# Side-chain changes in a nanobody against an ABM domain protein

The target was an ABM domain-containing protein from Hyphomicrobiales, possibly one domain of a longer chain.

Target sequence: MQSKVIELVSFSLKPSADPGAFLSDNAAVEAFCRGQEGFVSRRLSRDDNGGWVDCVEWESMEAAQAAAKAIGKAEGVGPWLAAIDMDGLAMRHLTVQAAL

Starting nanobody (VHH) sequence: QVQLQESGGGLVQPGGSLRLSCAASGDKIHIWAWGWYRQAPGHQRELVAVKILGAIPIYTESVKGRFTISRDNARKMVYLQMNSLKPEDTAVYYCNADILAEVGGDDEFYDYWGQGTQVTVSS

Predicted structure:
Amino acid sequence: MQSKVIELVSFSLKPSADPGAFLSDNAAVEAFCRGQEGFVSRRLSRDDNGGWVDCVEWESMEAAQAAAKAIGKAEGVGPWLAAIDMDGLAMRHLTVQAAL
Amino acid sequence: QVQLQESGGGLVQPGGSLRLSCAASGDKIHIWAWGWYRQAPGHQRELVAVKILGAIPIYTESVKGRFTISRDNARKMVYLQMNSLKPEDTAVYYCNADILAEVGGDDEFYDYWGQGTQVTVSS
Repeated sequence: MQSKVIELVSFSLKPSADPGAFLSDNAAVEAFCRGQEGFVSRRLSRDDNGGWVDCVEWESMEAAQAAAKAIGKAEGVGPWLAAIDMDGLAMRHLTVQAAL
Repeated sequence: QVQLQESGGGLVQPGGSLRLSCAASGDKIHIWAWGWYRQAPGHQRELVAVKILGAIPIYTESVKGRFTISRDNARKMVYLQMNSLKPEDTAVYYCNADILAEVGGDDEFYDYWGQGTQVTVSS
């Protein structure tokens, strides 16, 4: 039986990036996620200090890994990814141990 | 502009080890994903390992537990540590990278390939 997986990505935007444009560009990522096999849910959040967390739930580790491989070539996602400061980006895949 | 250069291939006895390296060159690039692929004579190129940012690596089943992919973001390098080598691992190994690069004023993801390095496992 497959365990669900949380993909947790933390990052900041480049100093030159506009957070409003980043949120507008996020529509392409929403479309990508809805089309991916095994997608469950997503929350893109920010804190008061310019930190961002993208939290995505997948039906399996295989689904999470396939999506992570595919997103860079997804139509329209480039501008969204380009706004991110890649030097500080951290990605974790966490196997769900308990859920309500 | 962006170039990938492999090194570390060679001849090794069964049970031996090799470490492949690949370096990306270029200005204003960010490597999203590194991959190692291999192609044996008479076969199609197949995935060996993929490392996407900080995520858990993906391996083809036949190399799990024997091969380890790792990346050095500061040096723009990827490595493939190959242990417990078998004759079936004999192939040309290709480095692959998905790279965010600026082209014509826009950032775009591009798929780059190295020229390959020969790994031969024989008695």

Residues are numbered sequentially along each chain, not by an antibody scheme. The site on the target combined helical surface, including Gln65, Ala68, Lys69, Gly72, Lys73, Leu81, Ala82 and Met86, with a strand from Ala90 to His93 and the loop residues Lys14 and Leu89. All three CDRs of the starting binder contacted it.

Every structure and effect on binding below was a computed estimate, not a measurement. Each design was made from the running best and replaced it only if predicted to be better.

## 1. L100F

In the binder's CDR3, Leu100 only grazed the target's Leu81. Against the starting design, L100F was predicted to bind more strongly, and it became the running best. Phe100 lay against Leu81, Ala82 and Met86. The larger ring probably covered a hydrophobic patch that leucine had left mostly open.

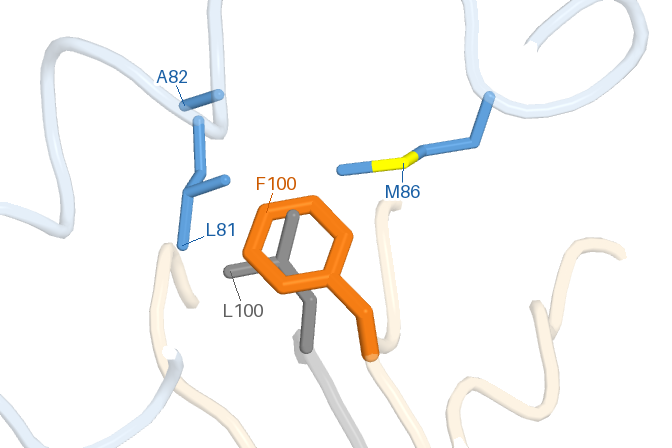
L100F beside the target's Leu81, Ala82 and Met86, with the old side chain gray, the new one orange and target residues blue. Here and below, any dashes link polar atoms that lie close in one sampled model; the text goes by what most predictions agree on, which may be fewer bonds.

## 2. L53I/F109I

The binder's Leu53 (CDR2) rested on the target's Leu89 and Met91, and Phe109 (CDR3) on Gly72 and Leu81. With L53I/F109I, the complex was expected to form less readily, and the pair was dropped. Ile109 kept both partners, but Ile53 only brushed Met86 and Leu89. Binder Ala55 also left His93, and Ile56 lost its backbone hydrogen bond to Gln65. Poorer seating of CDR2 was plausible, though neither change was isolated.

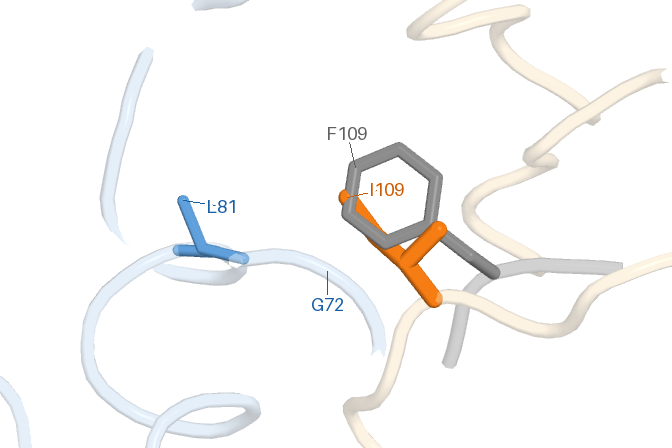
F109I with the target's Gly72 and Leu81.

## 3. A33S/F109W

The binder's Ala33 (CDR1) had no steady partner, while Phe109 met the target's Gly72 and Leu81. With A33S/F109W present, the predicted hold tightened, and both changes were kept. Ser33 hydrogen-bonded to Lys69 and Trp109 extended to Lys73, although binder Asp98 lost its salt bridge to Lys73. The added hydroxyl, the broader ring or both may have helped.

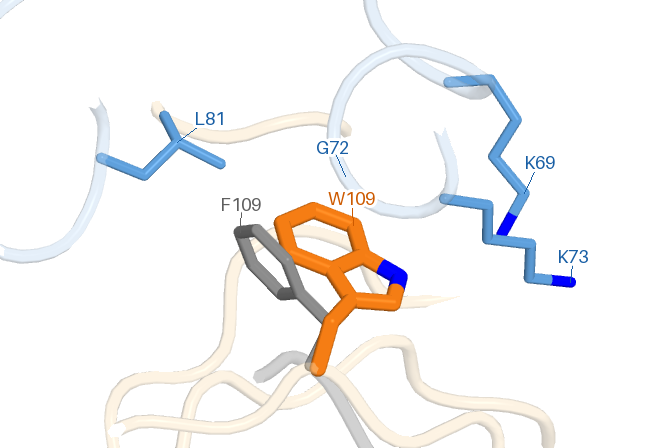
F109W with the target's Lys69, Gly72, Lys73 and Leu81.

## 4. G54L

Gly54, in the binder's CDR2, made marginal contact with the target's Met91. G54L was predicted to bind more weakly than the running best and was discarded. Leucine made no better contact, and binder Ile56 lost its backbone hydrogen bond to Gln65. The loop may have needed glycine's small size or backbone freedom.

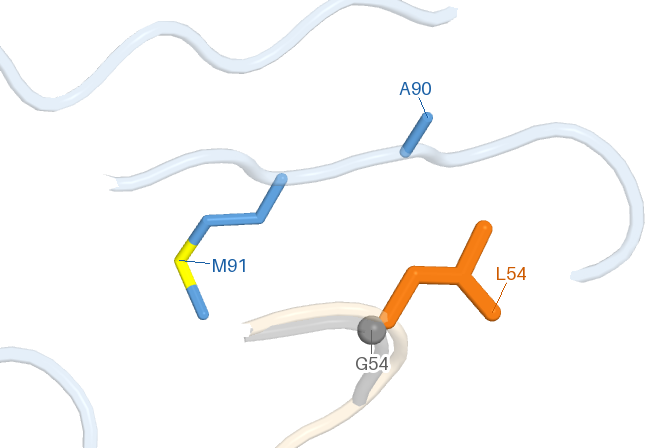
G54L near the target's Ala90 and Met91.

## 5. A55N/W109L

The binder's Ala55 (CDR2) touched the target's His93, and Trp109 spanned Gly72, Lys73 and Leu81. Under A55N/W109L, the modelled complex formed less readily, so the running best stood. Asn55 met Met91 and hydrogen-bonded to His93, and binder Asp98 regained Lys73. However, Leu109 retained only Gly72, and binder Phe100 left Ala82. Lost CDR3 packing may have outweighed the polar gains.

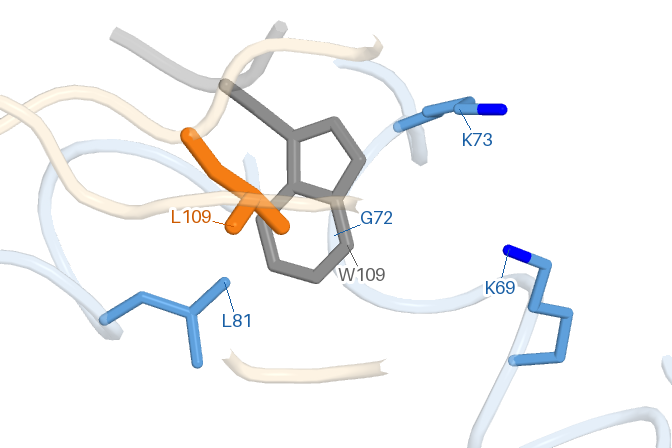
W109L with the target's Lys69, Gly72, Lys73 and Leu81.

## 6. G54R/D107H

The binder's Gly54 skimmed the target's Met91, and Asp107 (CDR3) lay against Ala82. G54R/D107H loosened the predicted hold and was not kept. Arg54 and His107 made the same contacts as the residues they replaced, which left the result unexplained. Losing glycine, or removing a negative charge near the target's Lys14, could have contributed.

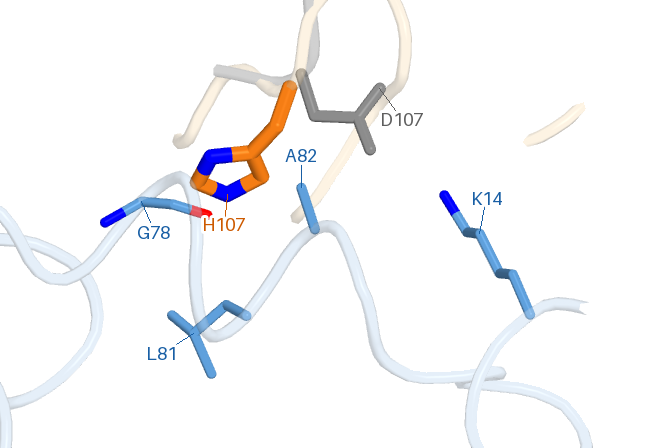
D107H with the target's Lys14, Gly78, Leu81 and Ala82.

## 7. W109T

The binder's Trp109 covered the target's Gly72, Lys73 and Leu81. Relative to the running best, W109T was predicted to bind far more weakly, and tryptophan stayed. Thr109 touched only Gly72 and hydrogen-bonded to its backbone. Binder Asp98 recovered its salt bridge to Lys73, while Ile56 lost its bond to Gln65. Glycine leaves a flat stretch of helix that suits an aromatic ring, and a small polar residue apparently could not replace that coverage.

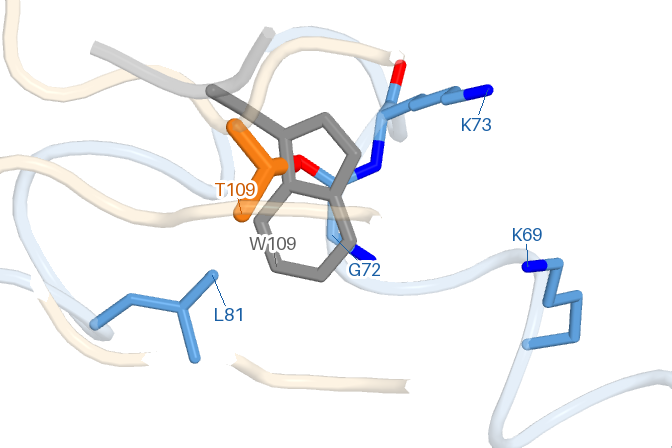
W109T with the target's Lys69, Gly72, Lys73 and Leu81.

## 8. I58N/F100W/W109R

The binder's Ile58 (CDR2) leaned on the target's Gln65, Phe100 on Leu81 and Ala82, and Trp109 on Gly72, Lys73 and Leu81. With I58N/F100W/W109R, the complex was expected to form far less readily, and the set was dropped. The binder could not be placed reliably, so no new contacts could be read. Arginine near Lys73 might have been repelled, but any of the three changes could have been responsible.

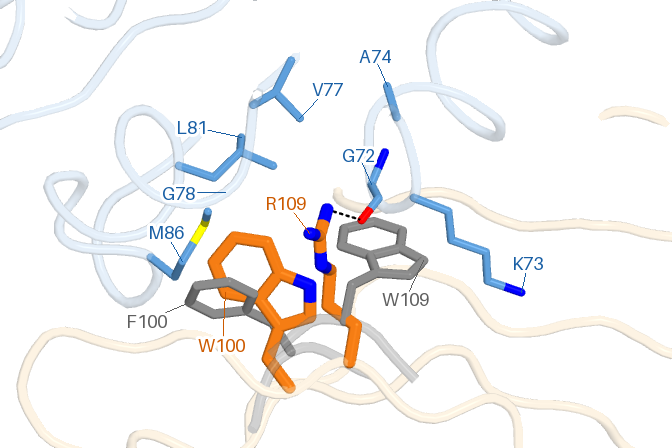
W109R and F100W, with target residues including Gly72, Lys73, Leu81 and Met86.

## 9. W34M/D111E

The binder's Trp34 (CDR1) had no consistent target contact, and Asp111 (CDR3) lay against the target's Lys73 in a salt bridge. With W34M/D111E in place, the computed hold tightened, giving a new running best. Met34 also lacked a partner, and Glu111 preserved the Lys73 contacts. Binder Trp32 left Met86, and Trp109 left Lys73. These contacts did not account for the gain, which might have reflected glutamate's longer reach or altered packing within the nanobody.

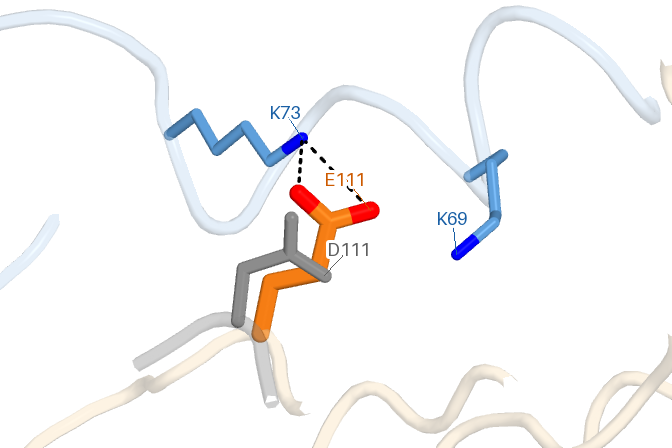
D111E with the target's Lys69 and Lys73.

## 10. S33P

The binder's Ser33 hydrogen-bonded to the target's Lys69. Predicted binding for S33P was far weaker than for the running best, so serine was retained. Pro33 scarcely reached Lys69, and binder Asn96 and Asp98 lost their hydrogen bond and salt bridge to it. Binder Leu53 also left Met91. New contacts, including Tyr37 to Lys69 and Asp98 to Lys73, did not compensate. Proline lacks a backbone NH and restricts the chain, so it probably disturbed the polar cluster around Lys69.

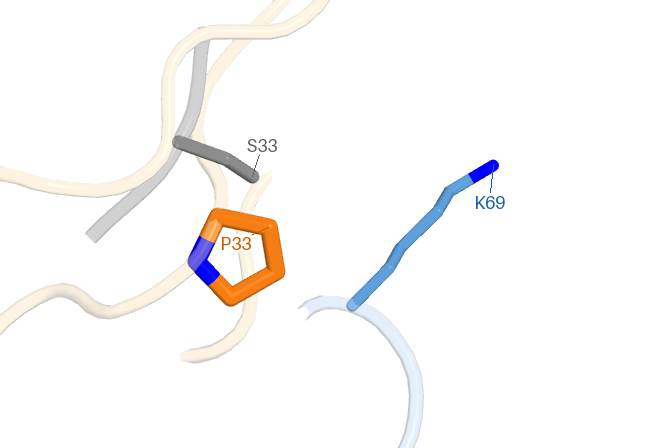
S33P beside the target's Lys69.

## 11. L53F/D107N/W109Y

The binder's Leu53 contacted the target's Met91, Asp107 formed a salt bridge with Lys14, and Trp109 rested on Gly72 and Leu81. With L53F/D107N/W109Y, the complex was predicted to form more readily, and all three changes were carried forward.

Phe53 settled on Leu89, and Tyr109 on Gly72 and Lys73. Asn107 lay against Ala82 and hydrogen-bonded to Lys14 and the backbones of Leu81, Ala82 and Ile84, with a main-chain bond to Ala82 as well. Nearby, binder Glu102 gained a salt bridge to Lys14, Gly105 a backbone bond to it, and Asp106 contact with Ala82. Binder Trp32 left Leu89, and Phe100 left Ala82. Unlike aspartate, asparagine can donate side-chain hydrogen bonds to backbone carbonyls, which may have anchored CDR3, though its share of the gain was not isolated.

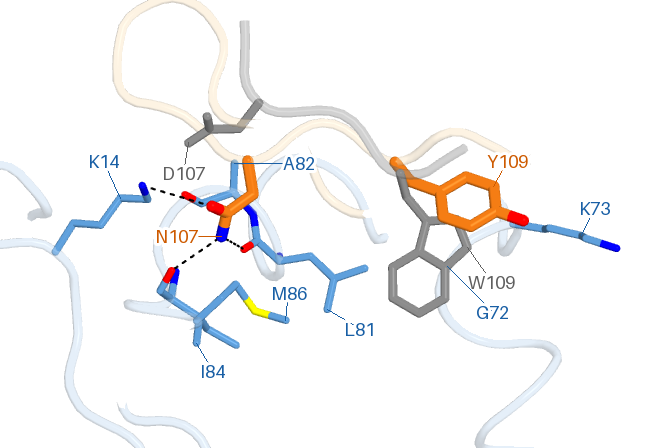
D107N and W109Y, with target residues including Lys14, Gly72, Lys73, Leu81, Ala82 and Ile84.

## 12. F100L/G105D

The binder's Phe100 lay on the target's Leu81 and Met86, and the backbone of Gly105 (CDR3) bonded to Lys14. F100L/G105D greatly loosened the predicted hold and was set aside. Leu100 kept only Leu81, and Asp105 found no steady partner. Binder Asn107 lost its bond to Lys14, Asp106 left Ala82, and Val50 left Lys69. Both the smaller hydrophobic group and a reshaped loop were possible causes.

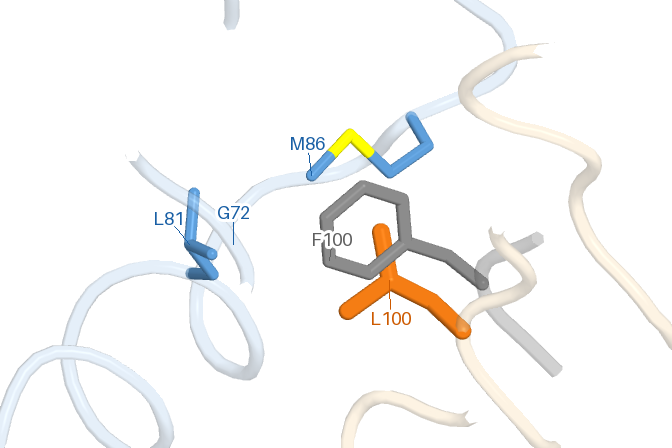
F100L with the target's Gly72, Leu81 and Met86.

## 13. I52L

Ile52, in the binder's CDR2, sat against the target's Ala68 and Lys69. Compared with the running best, I52L was computed to bind more weakly, and isoleucine stayed. Leu52 kept both partners and added Gln65, while binder Trp32 regained Leu89. The contacts therefore did not explain the decline. Isoleucine's branching near the backbone may have suited the local fold better.

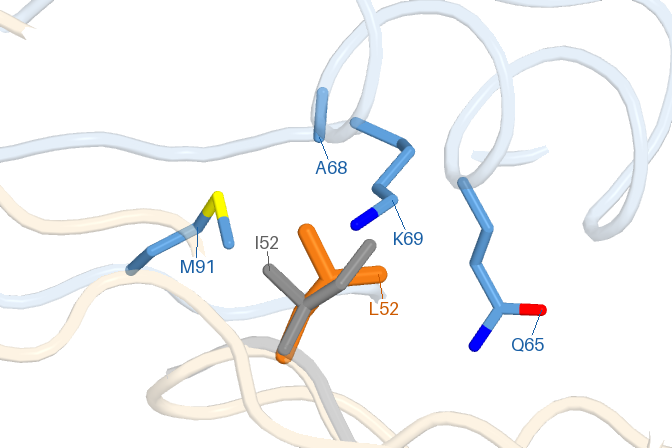
I52L with the target's Gln65, Ala68, Lys69 and Met91.

## 14. N96T

Asn96, at the base of the binder's CDR3, hydrogen-bonded to the target's Lys69. With N96T, the modelled complex formed far less readily, and the change was discarded. Thr96 made no stable target contact. Its shorter side chain probably could not reach the lysine, suggesting that this bond mattered considerably.

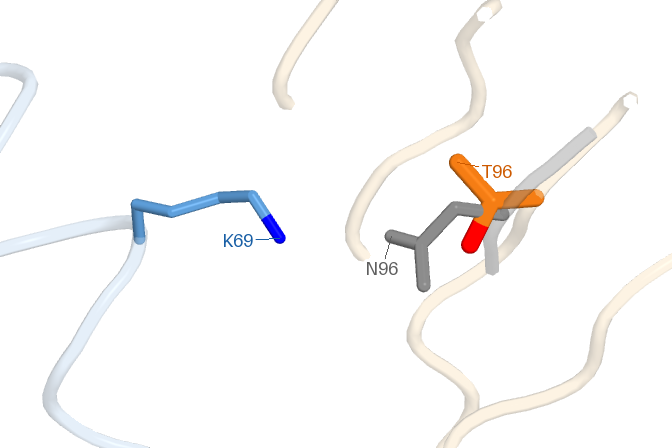
N96T near the target's Lys69.

## 15. N107D/Y109F

The binder's Asn107 bonded to the target's Lys14 and the backbones of Leu81, Ala82 and Ile84, while Tyr109 covered Gly72 and Lys73. With N107D/Y109F present, the predicted hold loosened sharply, and neither change was kept. Asp107 formed a salt bridge with Lys14 and still touched Ala82, but the backbone bonds vanished. Phe109 traded Lys73 for Leu81, and binder Gly105 and Asp106 lost Lys14 and Ala82, respectively. Loss of the amide donor, the tyrosine hydroxyl or both may have unseated the loop.

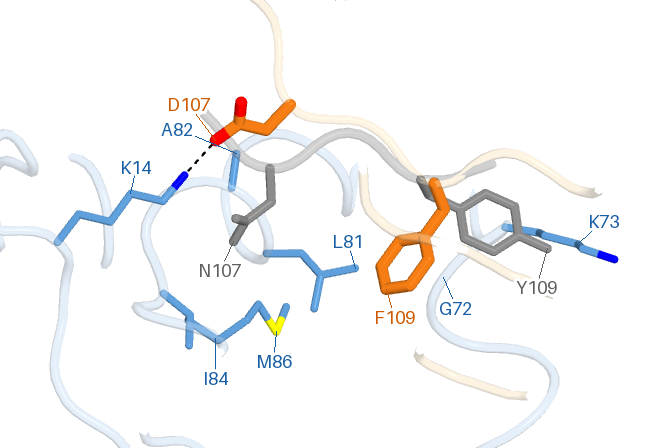
N107D and Y109F, with target residues including Lys14, Gly72, Lys73, Leu81, Ala82 and Ile84.

## 16. I56V/F100L

The binder's Ile56 (CDR2) touched the target's Met61 and bonded through its backbone to Gln65, and Phe100 bridged Leu81 and Met86. I56V/F100L was predicted to bind far more weakly than the running best, which remained in place. Val56 kept the bond but lost Met61, and Leu100 kept only Met86. Each smaller side chain gave up hydrophobic contact, so both may have contributed.

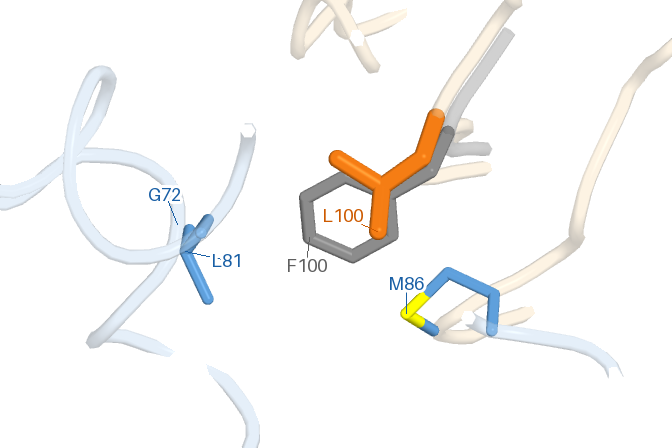
F100L with the target's Gly72, Leu81 and Met86.

## 17. S33N/G54N

The binder's Ser33 now only grazed the target's Lys69, and Gly54 skimmed Met91, Arg92 and His93. Under S33N/G54N, the complex was expected to form far less readily, and the pair was dropped. Asn33 hydrogen-bonded to Lys69, Asn54 bonded to the Met91 backbone, and binder Trp32 regained Leu89. However, binder Val50 left Lys69, Asp106 left Ala82, and Asn107 lost its main-chain bond to Ala82. The larger residues may have shifted the binder at the expense of CDR3.

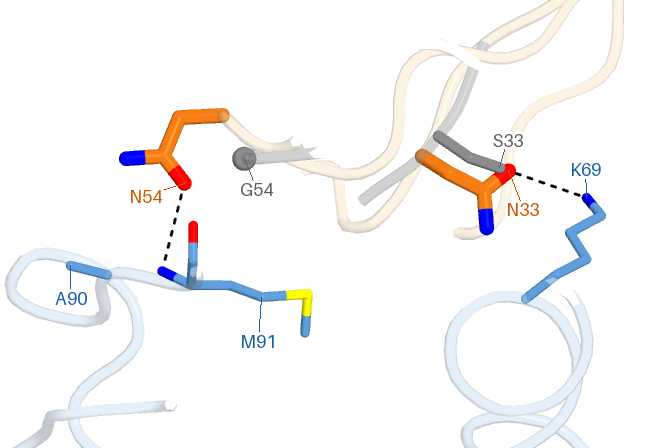
G54N and S33N with the target's Lys69, Ala90 and Met91.

## 18. Y109W

The binder's Tyr109 rested on the target's Gly72 and Lys73. Y109W loosened the computed hold substantially, and tyrosine was retained. Trp109 met Gly72 and Leu81, while binder Glu102 and Asn107 lost their links to Lys14 and Asp106 left Ala82. Tryptophan had served in earlier running bests, but its bulk seemed incompatible with the CDR3 arrangement around Asn107.

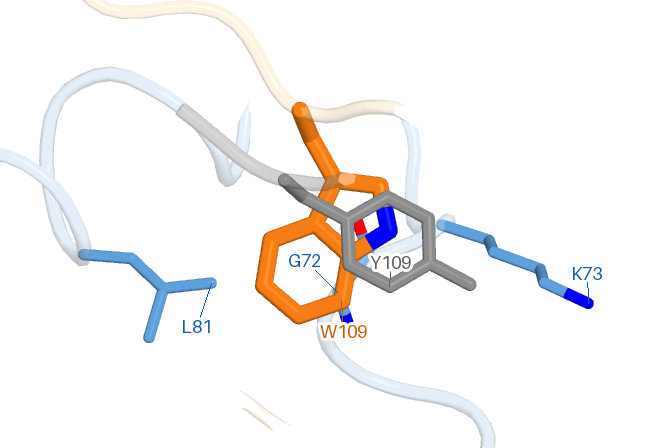
Y109W with the target's Gly72, Lys73 and Leu81.

## Final design

Design 11 was the overall best, differing from the start by A33S/W34M/L53F/L100F/D107N/F109Y/D111E. It was predicted to bind far better than the starting nanobody, with a confidently modelled interface.

Final sequence: QVQLQESGGGLVQPGGSLRLSCAASGDKIHIWSMGWYRQAPGHQRELVAVKIFGAIPIYTESVKGRFTISRDNARKMVYLQMNSLKPEDTAVYYCNADIFAEVGGDNEYYEYWGQGTQVTVSS

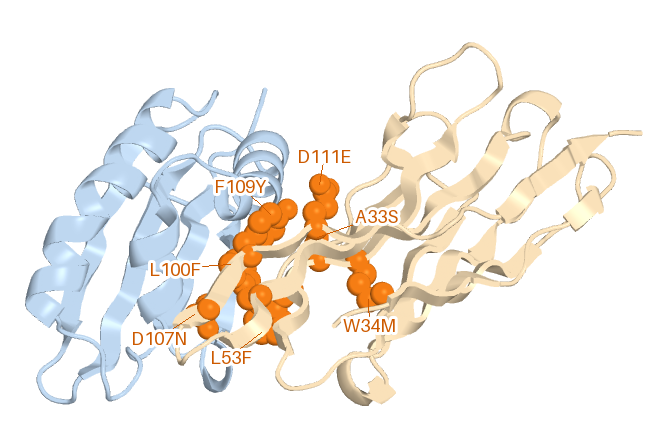
The final complex, with the target pale blue, the binder pale orange and side chains that differ from the start as orange spheres.

## What the target favored

The predictions favored aromatic CDR3 residues on the target's helices: Phe100 across Leu81 and Met86, and Tyr109 over Gly72 and Lys73. The target's lysines took polar or acidic partners, with binder Asn96 and Asp98 at Lys69, Glu111 at Lys73, and Glu102 and the Gly105 backbone at Lys14. At binder position 107, the preferred designs had a neutral amide that also bonded to the target backbone around Ala82.

In CDR2, the favored design placed Ile52, Ile56 and Ile58 along the target's helix from Met61 to Lys69, with Phe53 on Leu89 and glycine at 54. In CDR1, His30 touched Met86, Trp32 bonded to the Ala68 backbone, and position 33 stayed small. Choices made only in combination were less certain.

The predictions argued against proline at binder position 33, threonine at 96, leucine at 52 or 100, and replacing Gly54. They also disfavored non-aromatic residues at 109, and tryptophan there once Asn107 was in place. Added contacts did not reliably improve predicted binding, especially when established ones were lost elsewhere.